# Substitutions in a minibinder against a Clostridium isochorismatase family protein

The surface that the binder covered on this Clostridium isochorismatase family protein was a largely hydrophobic patch of helices, bordered by loops carrying tyrosines and acidic side chains. The 63-residue minibinder lay across it with its second and third helices.

Target sequence: MRALLVLDMQKYILGQKDFGEEKDKIKNLIHIFREKGEIVIFTRHIETIKESPFNKNNNSSEIHEEFNNLYDYVIEKTTLSAFYKTNLEKVLKAENIDELIVTGFNTEYCCMFTSIAAFDRGYNVTFIQDATGTVNSGEIYGVKGIDIKNFLGSIMSLSNAIKVLGYDEFLNKQK

Starting binder: MKEIIRLIYKEFPDSVEPHFLVRLAQFFDKKAKEEGDKEAYLMAKFIINVLRRVYERHREKNS

Structure prediction before any mutation:
Amino acid sequence: MRALLVLDMQKYILGQKDFGEEKDKIKNLIHIFREKGEIVIFTRHIETIKESPFNKNNNSSEIHEEFNNLYDYVIEKTTLSAFYKTNLEKVLKAENIDELIVTGFNTEYCCMFTSIAAFDRGYNVTFIQDATGTVNSGEIYGVKGIDIKNFLGSIMSLSNAIKVLGYDEFLNKQK
Amino acid sequence: MKEIIRLIYKEFPDSVEPHFLVRLAQFFDKKAKEEGDKEAYLMAKFIINVLRRVYERHREKNS
């Protein structure tokens, strides 16, 4: 069985830029999975520092309301890995999941780290690079002008550990 | 690059994800040096700078 993992669709993150393309792709993937009776799991990144936009009591840390009723589970996490000290693996085992389709935010942070964590735990991982997004630019990583989604997809594909697909490529394989 | 790798292993001695990324960065850095591959150099640089920011945020949370 496979599950769609949708990372950190939170108000603070989604408010930083126009992520309409990424959100549209993710909503369509959610529709496809739920039409097939397949599980959709969201994560919510939270922090304990009161001033943090990710503080659990801050409205900005909430999953954006446009995704209300679009998930079967929400996993709260405090690190870049959705597995670290969370109930994610308990849910995956209860639902007999052995394949994860990774989407959400940020491409080079939670998406990448969670994909590595899933691989190390024996899951089949597909990273849908353009169904991820990031608030960051190449400049902060010393690589000016890169498309982080495509660049990270290339890096992960060359790892030989994680399957990387584009959104259109993934859709074509769904029939 | 050597300094951040040492700090990552010191700060995250048992964490799979940072260690996996260190190995990828080292692979691309070696490829860049031995083959003159500019894209591999940029991949190594990108990974190392992601790890640097992860380390800095972790240190701030624990200081």
């Amino acid at each position: 069985m496979r599950a769609l993992l949708v990372l950190d669709m939170q108000k603070y993150i989604l408010g930083q830029k126009d992520f309409g393309e990424e959100k549209d792709k993710i909503k369509n993937l959610i529709h496809i999975f739920r039409e097939k009776g397949e599980i959709v799991i969201f994560t919510r990144h939270i922090e304990t520092i009161k001033e943090s936009p990710f503080n659990k009591n801050n409205n900005s840390s909430e999953i954006h309301e446009e995704f209300n009723n679009l998930y079967d589970y929400v996993i709260e996490k405090t690190t870049l890995s959705a597995f670290y000290k969370t109930n994610l693996e308990k849910v995956l085992k209860a639902e007999n999941i052995d394949e994860l389709i990774v989407t959400g935010f940020n491409t080079e942070y939670c998406c990448m780290f969670t994909s590595i964590a899933a691989f190390d735990r024996g899951y089949n991982v597909t990273f849908i690079q353009d169904a991820t997004g990031t608030v960051n630019s190449g400049e902060i990583y010393g690589v000016k002008g890169i498309d982080i989604k495509n660049f990270l997809g290339s890096i992960m594909s060359l790892s030989n550990a994680i399957k990387v697909l584009g959104y259109d490529e993934f859709l074509n394989k769904q029939k | 690059m050597k300094e951040i790798i040492r700090l990552i292993y010191k700060e995250f001695p048992d964490s799979v994800e940072p260690h996996f990324l260190v190995r990828l960065a080292q692979f691309f850095d070696k490829k860049a040096k031995e083959e003159g591959d500019k894209e591999a150099y940029l991949m190594a640089k990108f990974i190392i700078n992601v790890l640097r920011r992860v380390y800095e945020r972790h240190r701030e949370k624990n200081s």

All structures and outcomes here were computed, and none was confirmed by experiment. Each mutant was built on and compared with the best design so far, called the reference. Substitutions always refer to the binder, and paired ones share a single outcome.

## L21D/R53W

The L21D/R53W mutant was predicted to bind far more loosely than the starting design, and it could not be placed reliably. L21 had packed against target M112, F113 and I116, while R53 had hydrogen-bonded to the backbone of target I140. Burying an aspartate is usually costly, and tryptophan could hardly reproduce arginine's flexible reach.

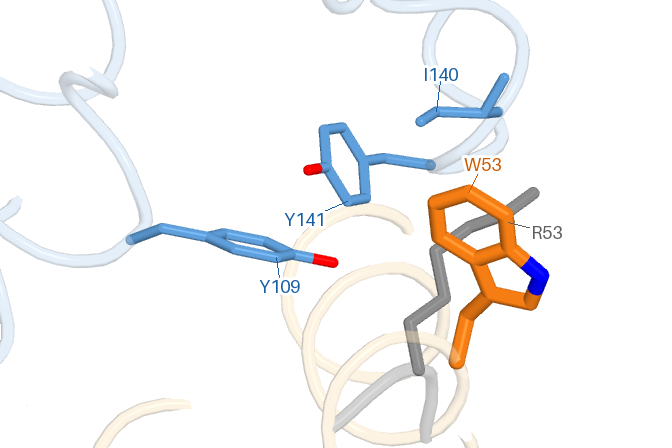
R53W overlaid on the reference pose near target Y109, I140 and Y141, with the old side chain gray, the new one orange and target residues blue. Here and below, any dashes link polar atoms that lie close in one sampled model; the text goes by what most predictions agree on, which may be fewer bonds.

## V16I/I47E

V16I/I47E greatly weakened predicted binding and left the pose uncertain. V16 had rested against target D120, and I47 against target I155. Since isoleucine only modestly enlarges valine, the charge introduced beside hydrophobic I155 was the likelier problem.

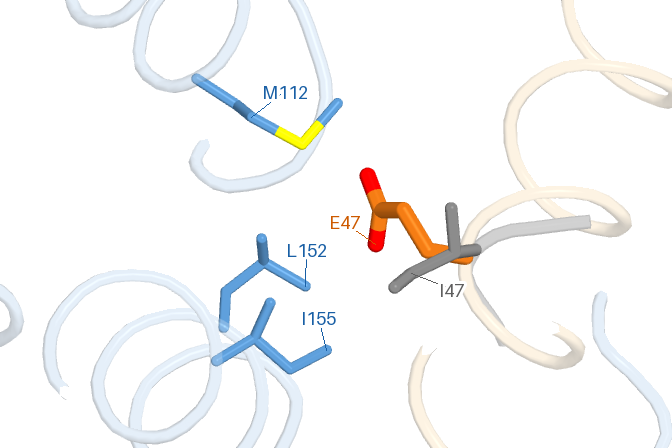
I47E with target M112, L152 and I155.

## Q26E/D37S

The Q26E/D37S variant was computed to be a far stronger binder and became the reference. Neither position touched the target steadily before or after, and elsewhere binder F46 lost contact with target I146. The contacts did not explain the gain.

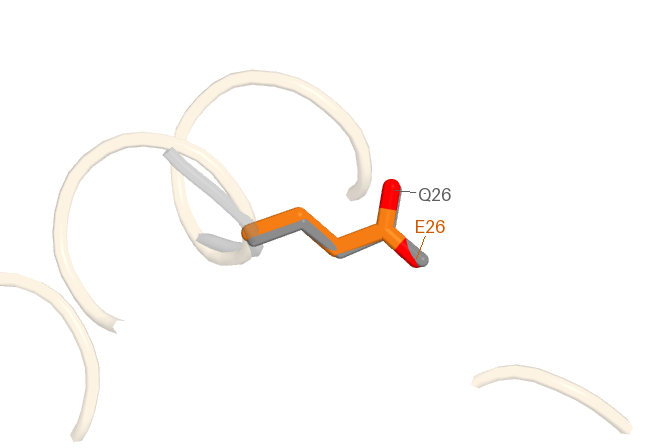
Q26E, with no target residue near enough to be drawn.

## F46I/N49K

For F46I/N49K, predicted binding strength fell sharply, and no dependable pose emerged. F46 had nestled among target E108, Y141, V143, I148, F151 and I155, and N49 had hydrogen-bonded to the Y141 backbone. Isoleucine probably underfilled the pocket, while lysine may have overshot the short amide's partner.

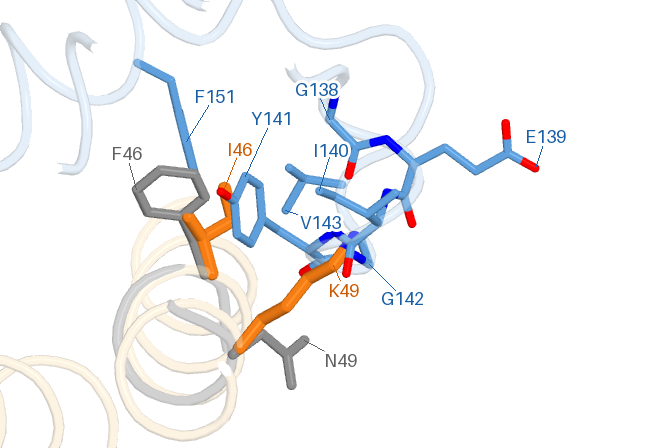
F46I/N49K overlaid on the reference pose near target Y141, G142, V143 and F151.

## L21F/I47M

The L21F/I47M substitutions greatly reduced predicted affinity. F21 kept leucine's contact with target M112 but lost F113 and I116, whereas M47 still lay against target I155. This suggested that position 21 needed a particular shape as well as hydrophobicity.

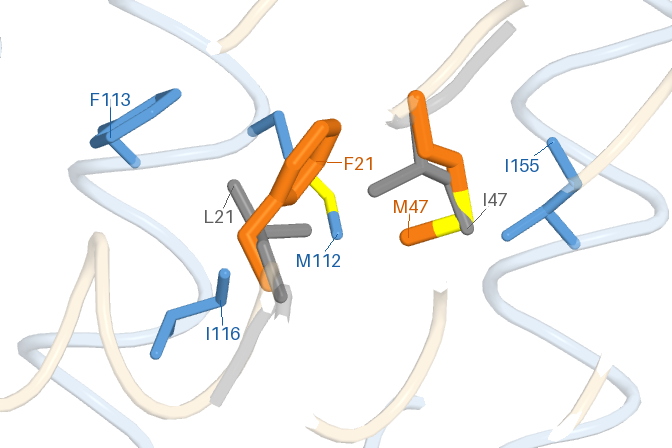
L21F/I47M with target M112, F113, I116 and I155.

## F28Y/L42A

With F28Y/L42A, the modelled binder was much looser than the reference. Y28 kept the ring's contacts with target I155 and L158 and added a hydrogen bond to the I155 backbone. A42 only grazed target V143, against which leucine had packed, and F151. The new bond may not have repaid the lost packing or the cost of stripping water from a hydroxyl.

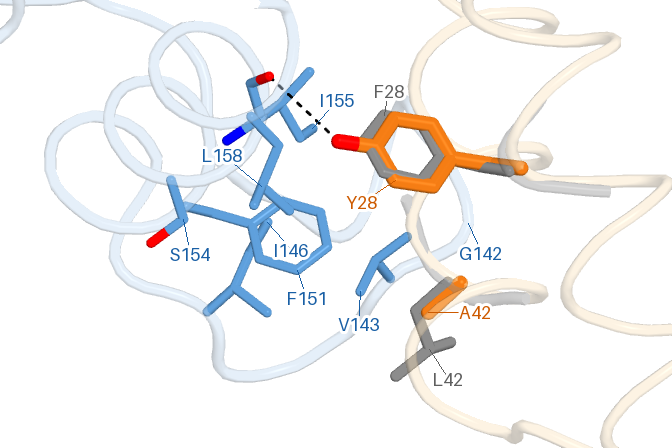
F28Y/L42A with target V143, F151, I155 and L158.

## K38E/R57K

K38E/R57K improved predicted binding, and both substitutions were carried forward. Position 38 had no steady target contact in either form. R57 had none in the reference either, and K57 merely brushed target Y109. Elsewhere, binder F20 gained target F119, but binder V54 lost target L80 and binder K61 lost a salt bridge to target E47. These mixed changes offered no clear explanation.

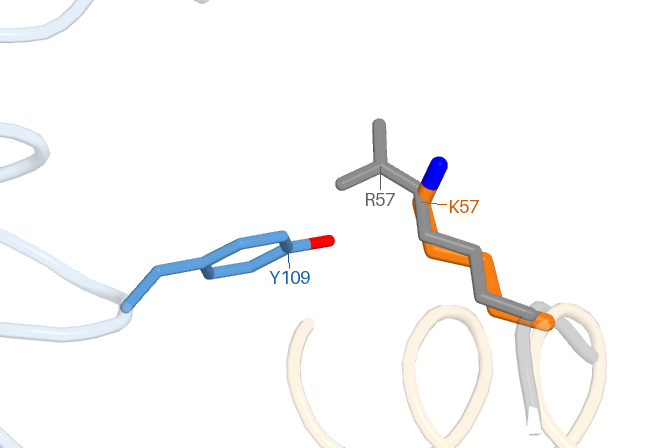
R57K beside target Y109.

## N49L/R53I

The N49L/R53I variant was predicted to be a far weaker binder, with no trustworthy pose. In the reference, N49 bonded to the backbone of target Y141 and R53 to target Y109. Neither new side chain could form a hydrogen bond, which plausibly left these loops without polar partners.

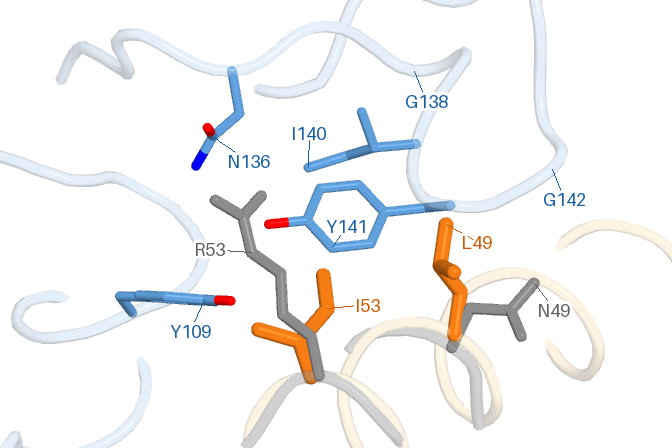
N49L/R53I overlaid on the reference pose near target Y109, I140 and Y141.

## E17I/V50I

For E17I/V50I, computed binding strength shrank greatly, and the placement became unreliable. Despite its charge, E17 had packed along target F113, I116 and A117. V50 had fitted against target E108, Y109 and Y141. Isoleucine's early branch at 17, or its extra bulk at 50, may have spoiled the fit.

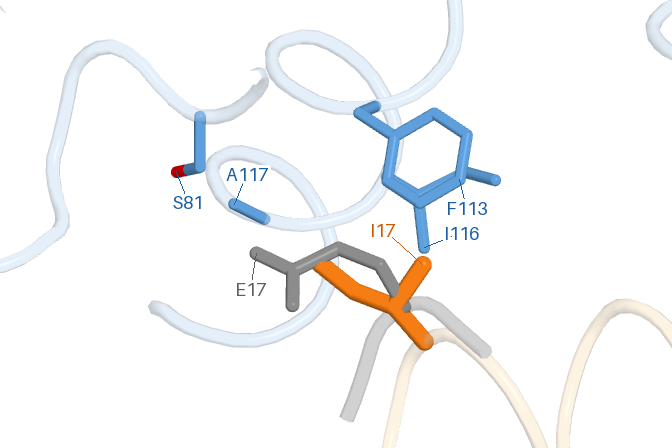
E17I with target S81, F113, I116 and A117.

## M43W/F46L

M43W/F46L sharply reduced predicted affinity, and the binder found no well-defined position. Flexible M43 had followed target F151, S154, I155 and L158, beside the pocket holding F46. Tryptophan may have crowded that surface, while leucine, like isoleucine earlier, lacked phenylalanine's broad face.

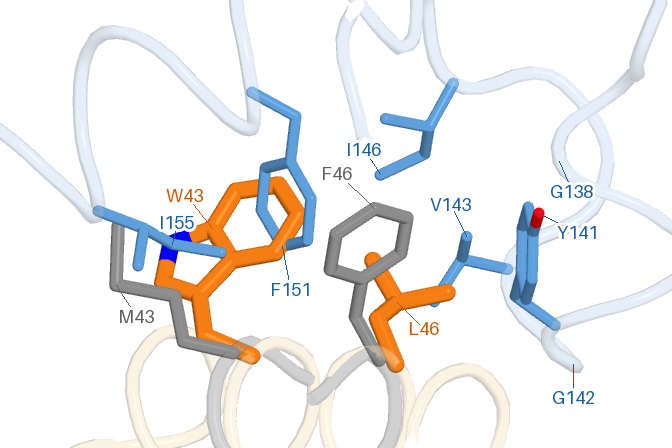
M43W/F46L overlaid on the reference pose near target Y141, V143, F151 and I155.

## F27K/K57R

The F27K/K57R mutant was predicted to bind more tightly and became the reference. F27 had made no steady target contact, but K27 hydrogen-bonded to the backbone of target L158. The restored R57 packed against target Y109, which lysine had only brushed, although binder P18 lost target F113. Either the new bond or arginine's flat guanidinium group against the tyrosine could have helped.

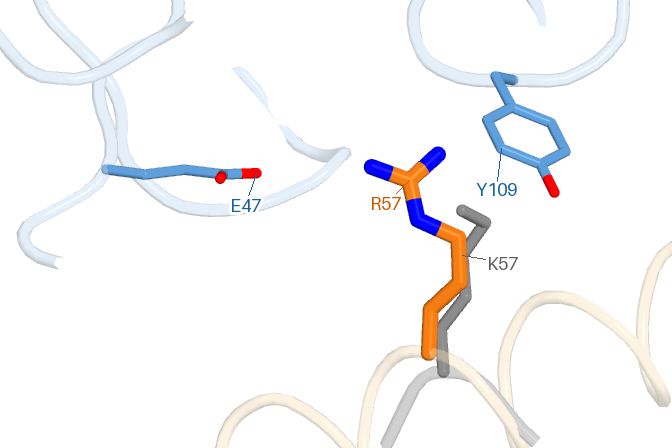
K57R with target E47 and Y109.

## E39Q/F46V

E39Q/F46V severely weakened modelled binding, leaving no credible pose. E39 had scarcely reached target F151, whereas F46 sat deep in its pocket. Valine was the likelier cause, since every smaller residue tried at 46 had accompanied a large loss.

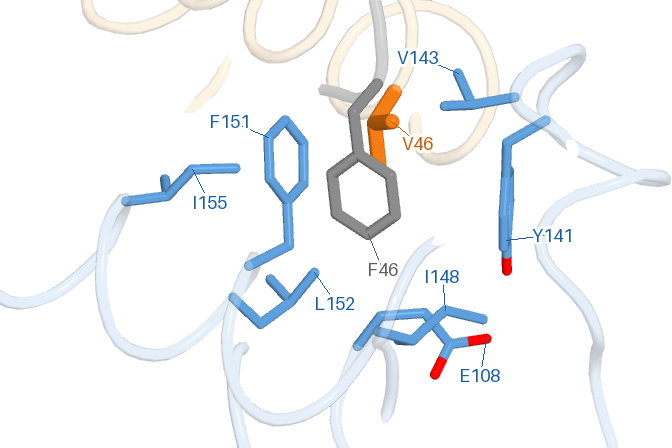
F46V with target Y141, V143, I148, F151 and I155.

## E17L/N49L

The E17L/N49L variant was expected to be a much weaker binder, and its position was uncertain. Leucine at 49 again removed the amide that bonded to the backbone of target Y141. At 17, it replaced the longer glutamate lying along target F113, I116 and A117. Added hydrophobicity seemed a poor exchange for reach and hydrogen bonding.

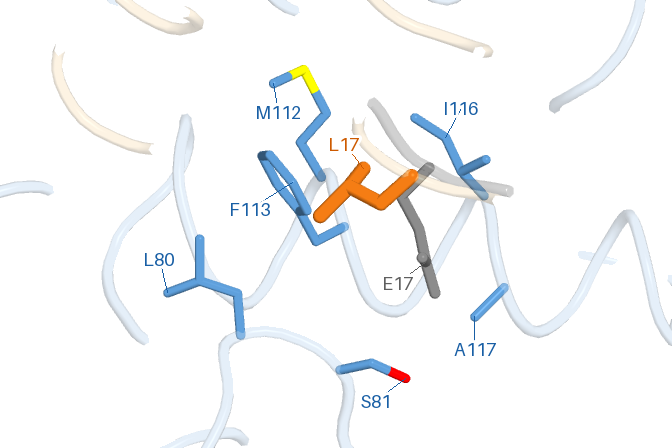
E17L overlaid on the reference pose near target F113, I116 and A117.

## F20N/M43F

For F20N/M43F, predicted binding strength dropped steeply. N20 kept target I116 and hydrogen-bonded to D120, but lost the ring's packing against F119, S159 and A161. F43 retained methionine's partners. Binder E17 gained a salt bridge to target R121, while binder K27 lost its backbone bond. The new polar contacts apparently could not replace the aromatic packing at 20.

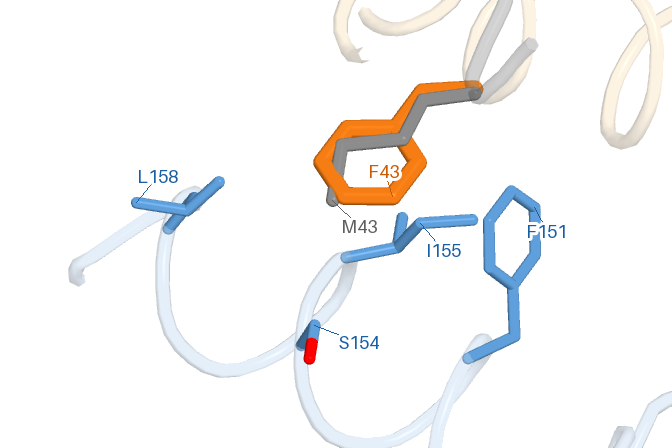
M43F with target F151, S154, I155 and L158.

## L21W/M43R

The L21W/M43R substitutions greatly lowered computed affinity. W21 lost target F113, as F21 had. R43 lost target S154 and L158 and brought a charge beside F151 and I155. Binder E17 also left target F113 and approached the like-charged D120, suggesting that the second helix had shifted unfavorably.

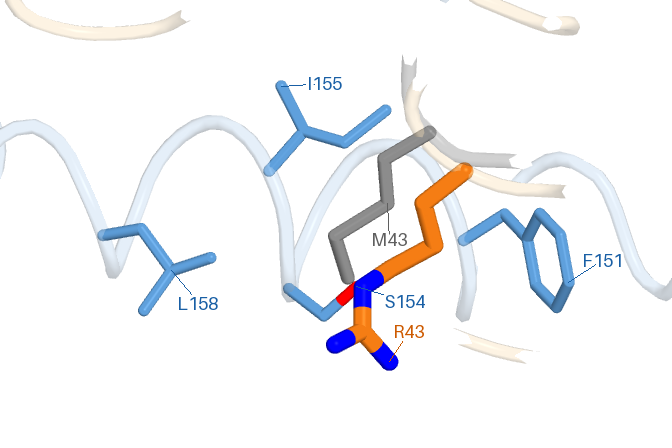
M43R with target F151, S154, I155 and L158.

## L21S/I47F

With L21S/I47F, the binder was predicted to be far looser and had no settled pose. Serine was probably too small and polar to cover target M112, F113 and I116, and phenylalanine may have fitted poorly against target I155. Smaller and larger replacements for L21 had now both accompanied large losses.

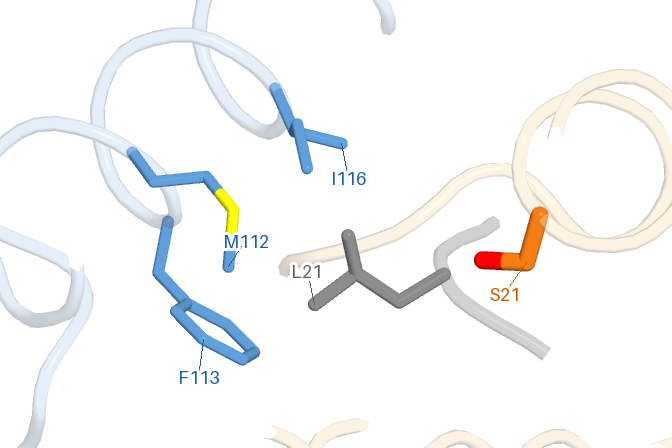
L21S with target M112, F113 and I116.

## E17D/L42V

E17D/L42V greatly weakened predicted binding. D17 kept the charge and the contact with target F113 but no longer reached I116 or A117, pointing to the value of glutamate's length. V42 still touched target V143 and added F151, while binder K27 lost its bond to target L158.

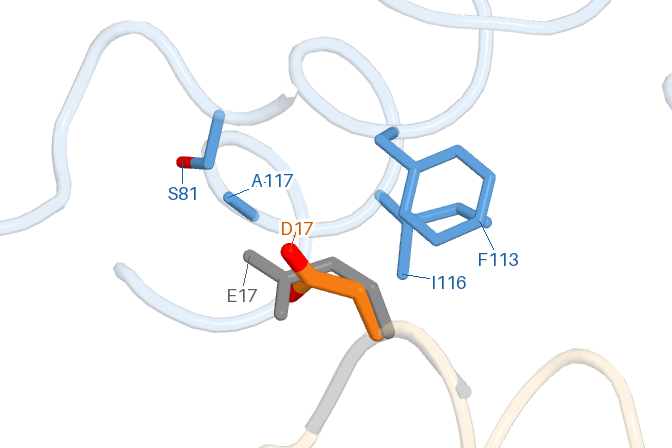
E17D with target S81, F113, I116 and A117.

## The resulting design

The best design was the F27K/K57R mutant, which carried Q26E/F27K/D37S/K38E relative to the start, with arginine restored at 57. It had a confidently modelled interface and was predicted to bind far better than the starting design.

Final binder: MKEIIRLIYKEFPDSVEPHFLVRLAEKFDKKAKEEGSEEAYLMAKFIINVLRRVYERHREKNS

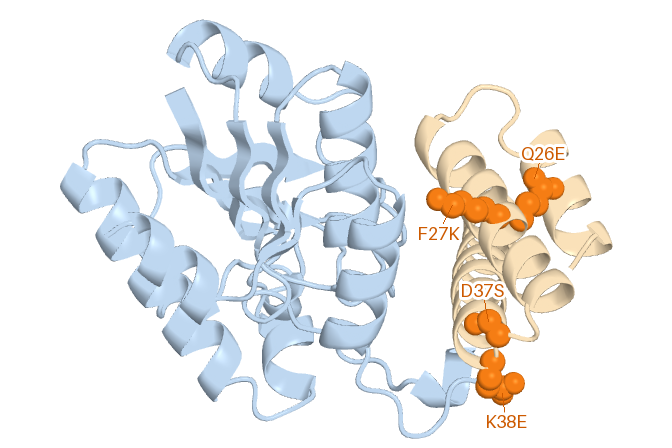
The final complex, with the target pale blue, the binder pale orange and side chains that differ from the start as orange spheres.

## What this target wants

The predictions favored a closely fitted hydrophobic core. On the binder's second helix, that meant leucine at 21 against target M112, F113 and I116, with phenylalanines at 20 and 28. On the third, it meant phenylalanine at 46 in the pocket by target Y141 and F151, surrounded by L42, flexible M43, I47 and compact V50.

Around that core, they favored polar side chains of suitable reach: binder E17 along target F113, I116 and A117, N49 at the target Y141 backbone, R53 and R57 at target Y109, and K27 at the target L158 backbone.

They disfavored charge in the core, smaller residues at 46, any tested replacement of L21, and hydrophobic replacements at 17, 49 and 53. Every predicted gain came from positions that had little or no target contact in the reference. Because substitutions always came in pairs, each single-position preference remains an inference.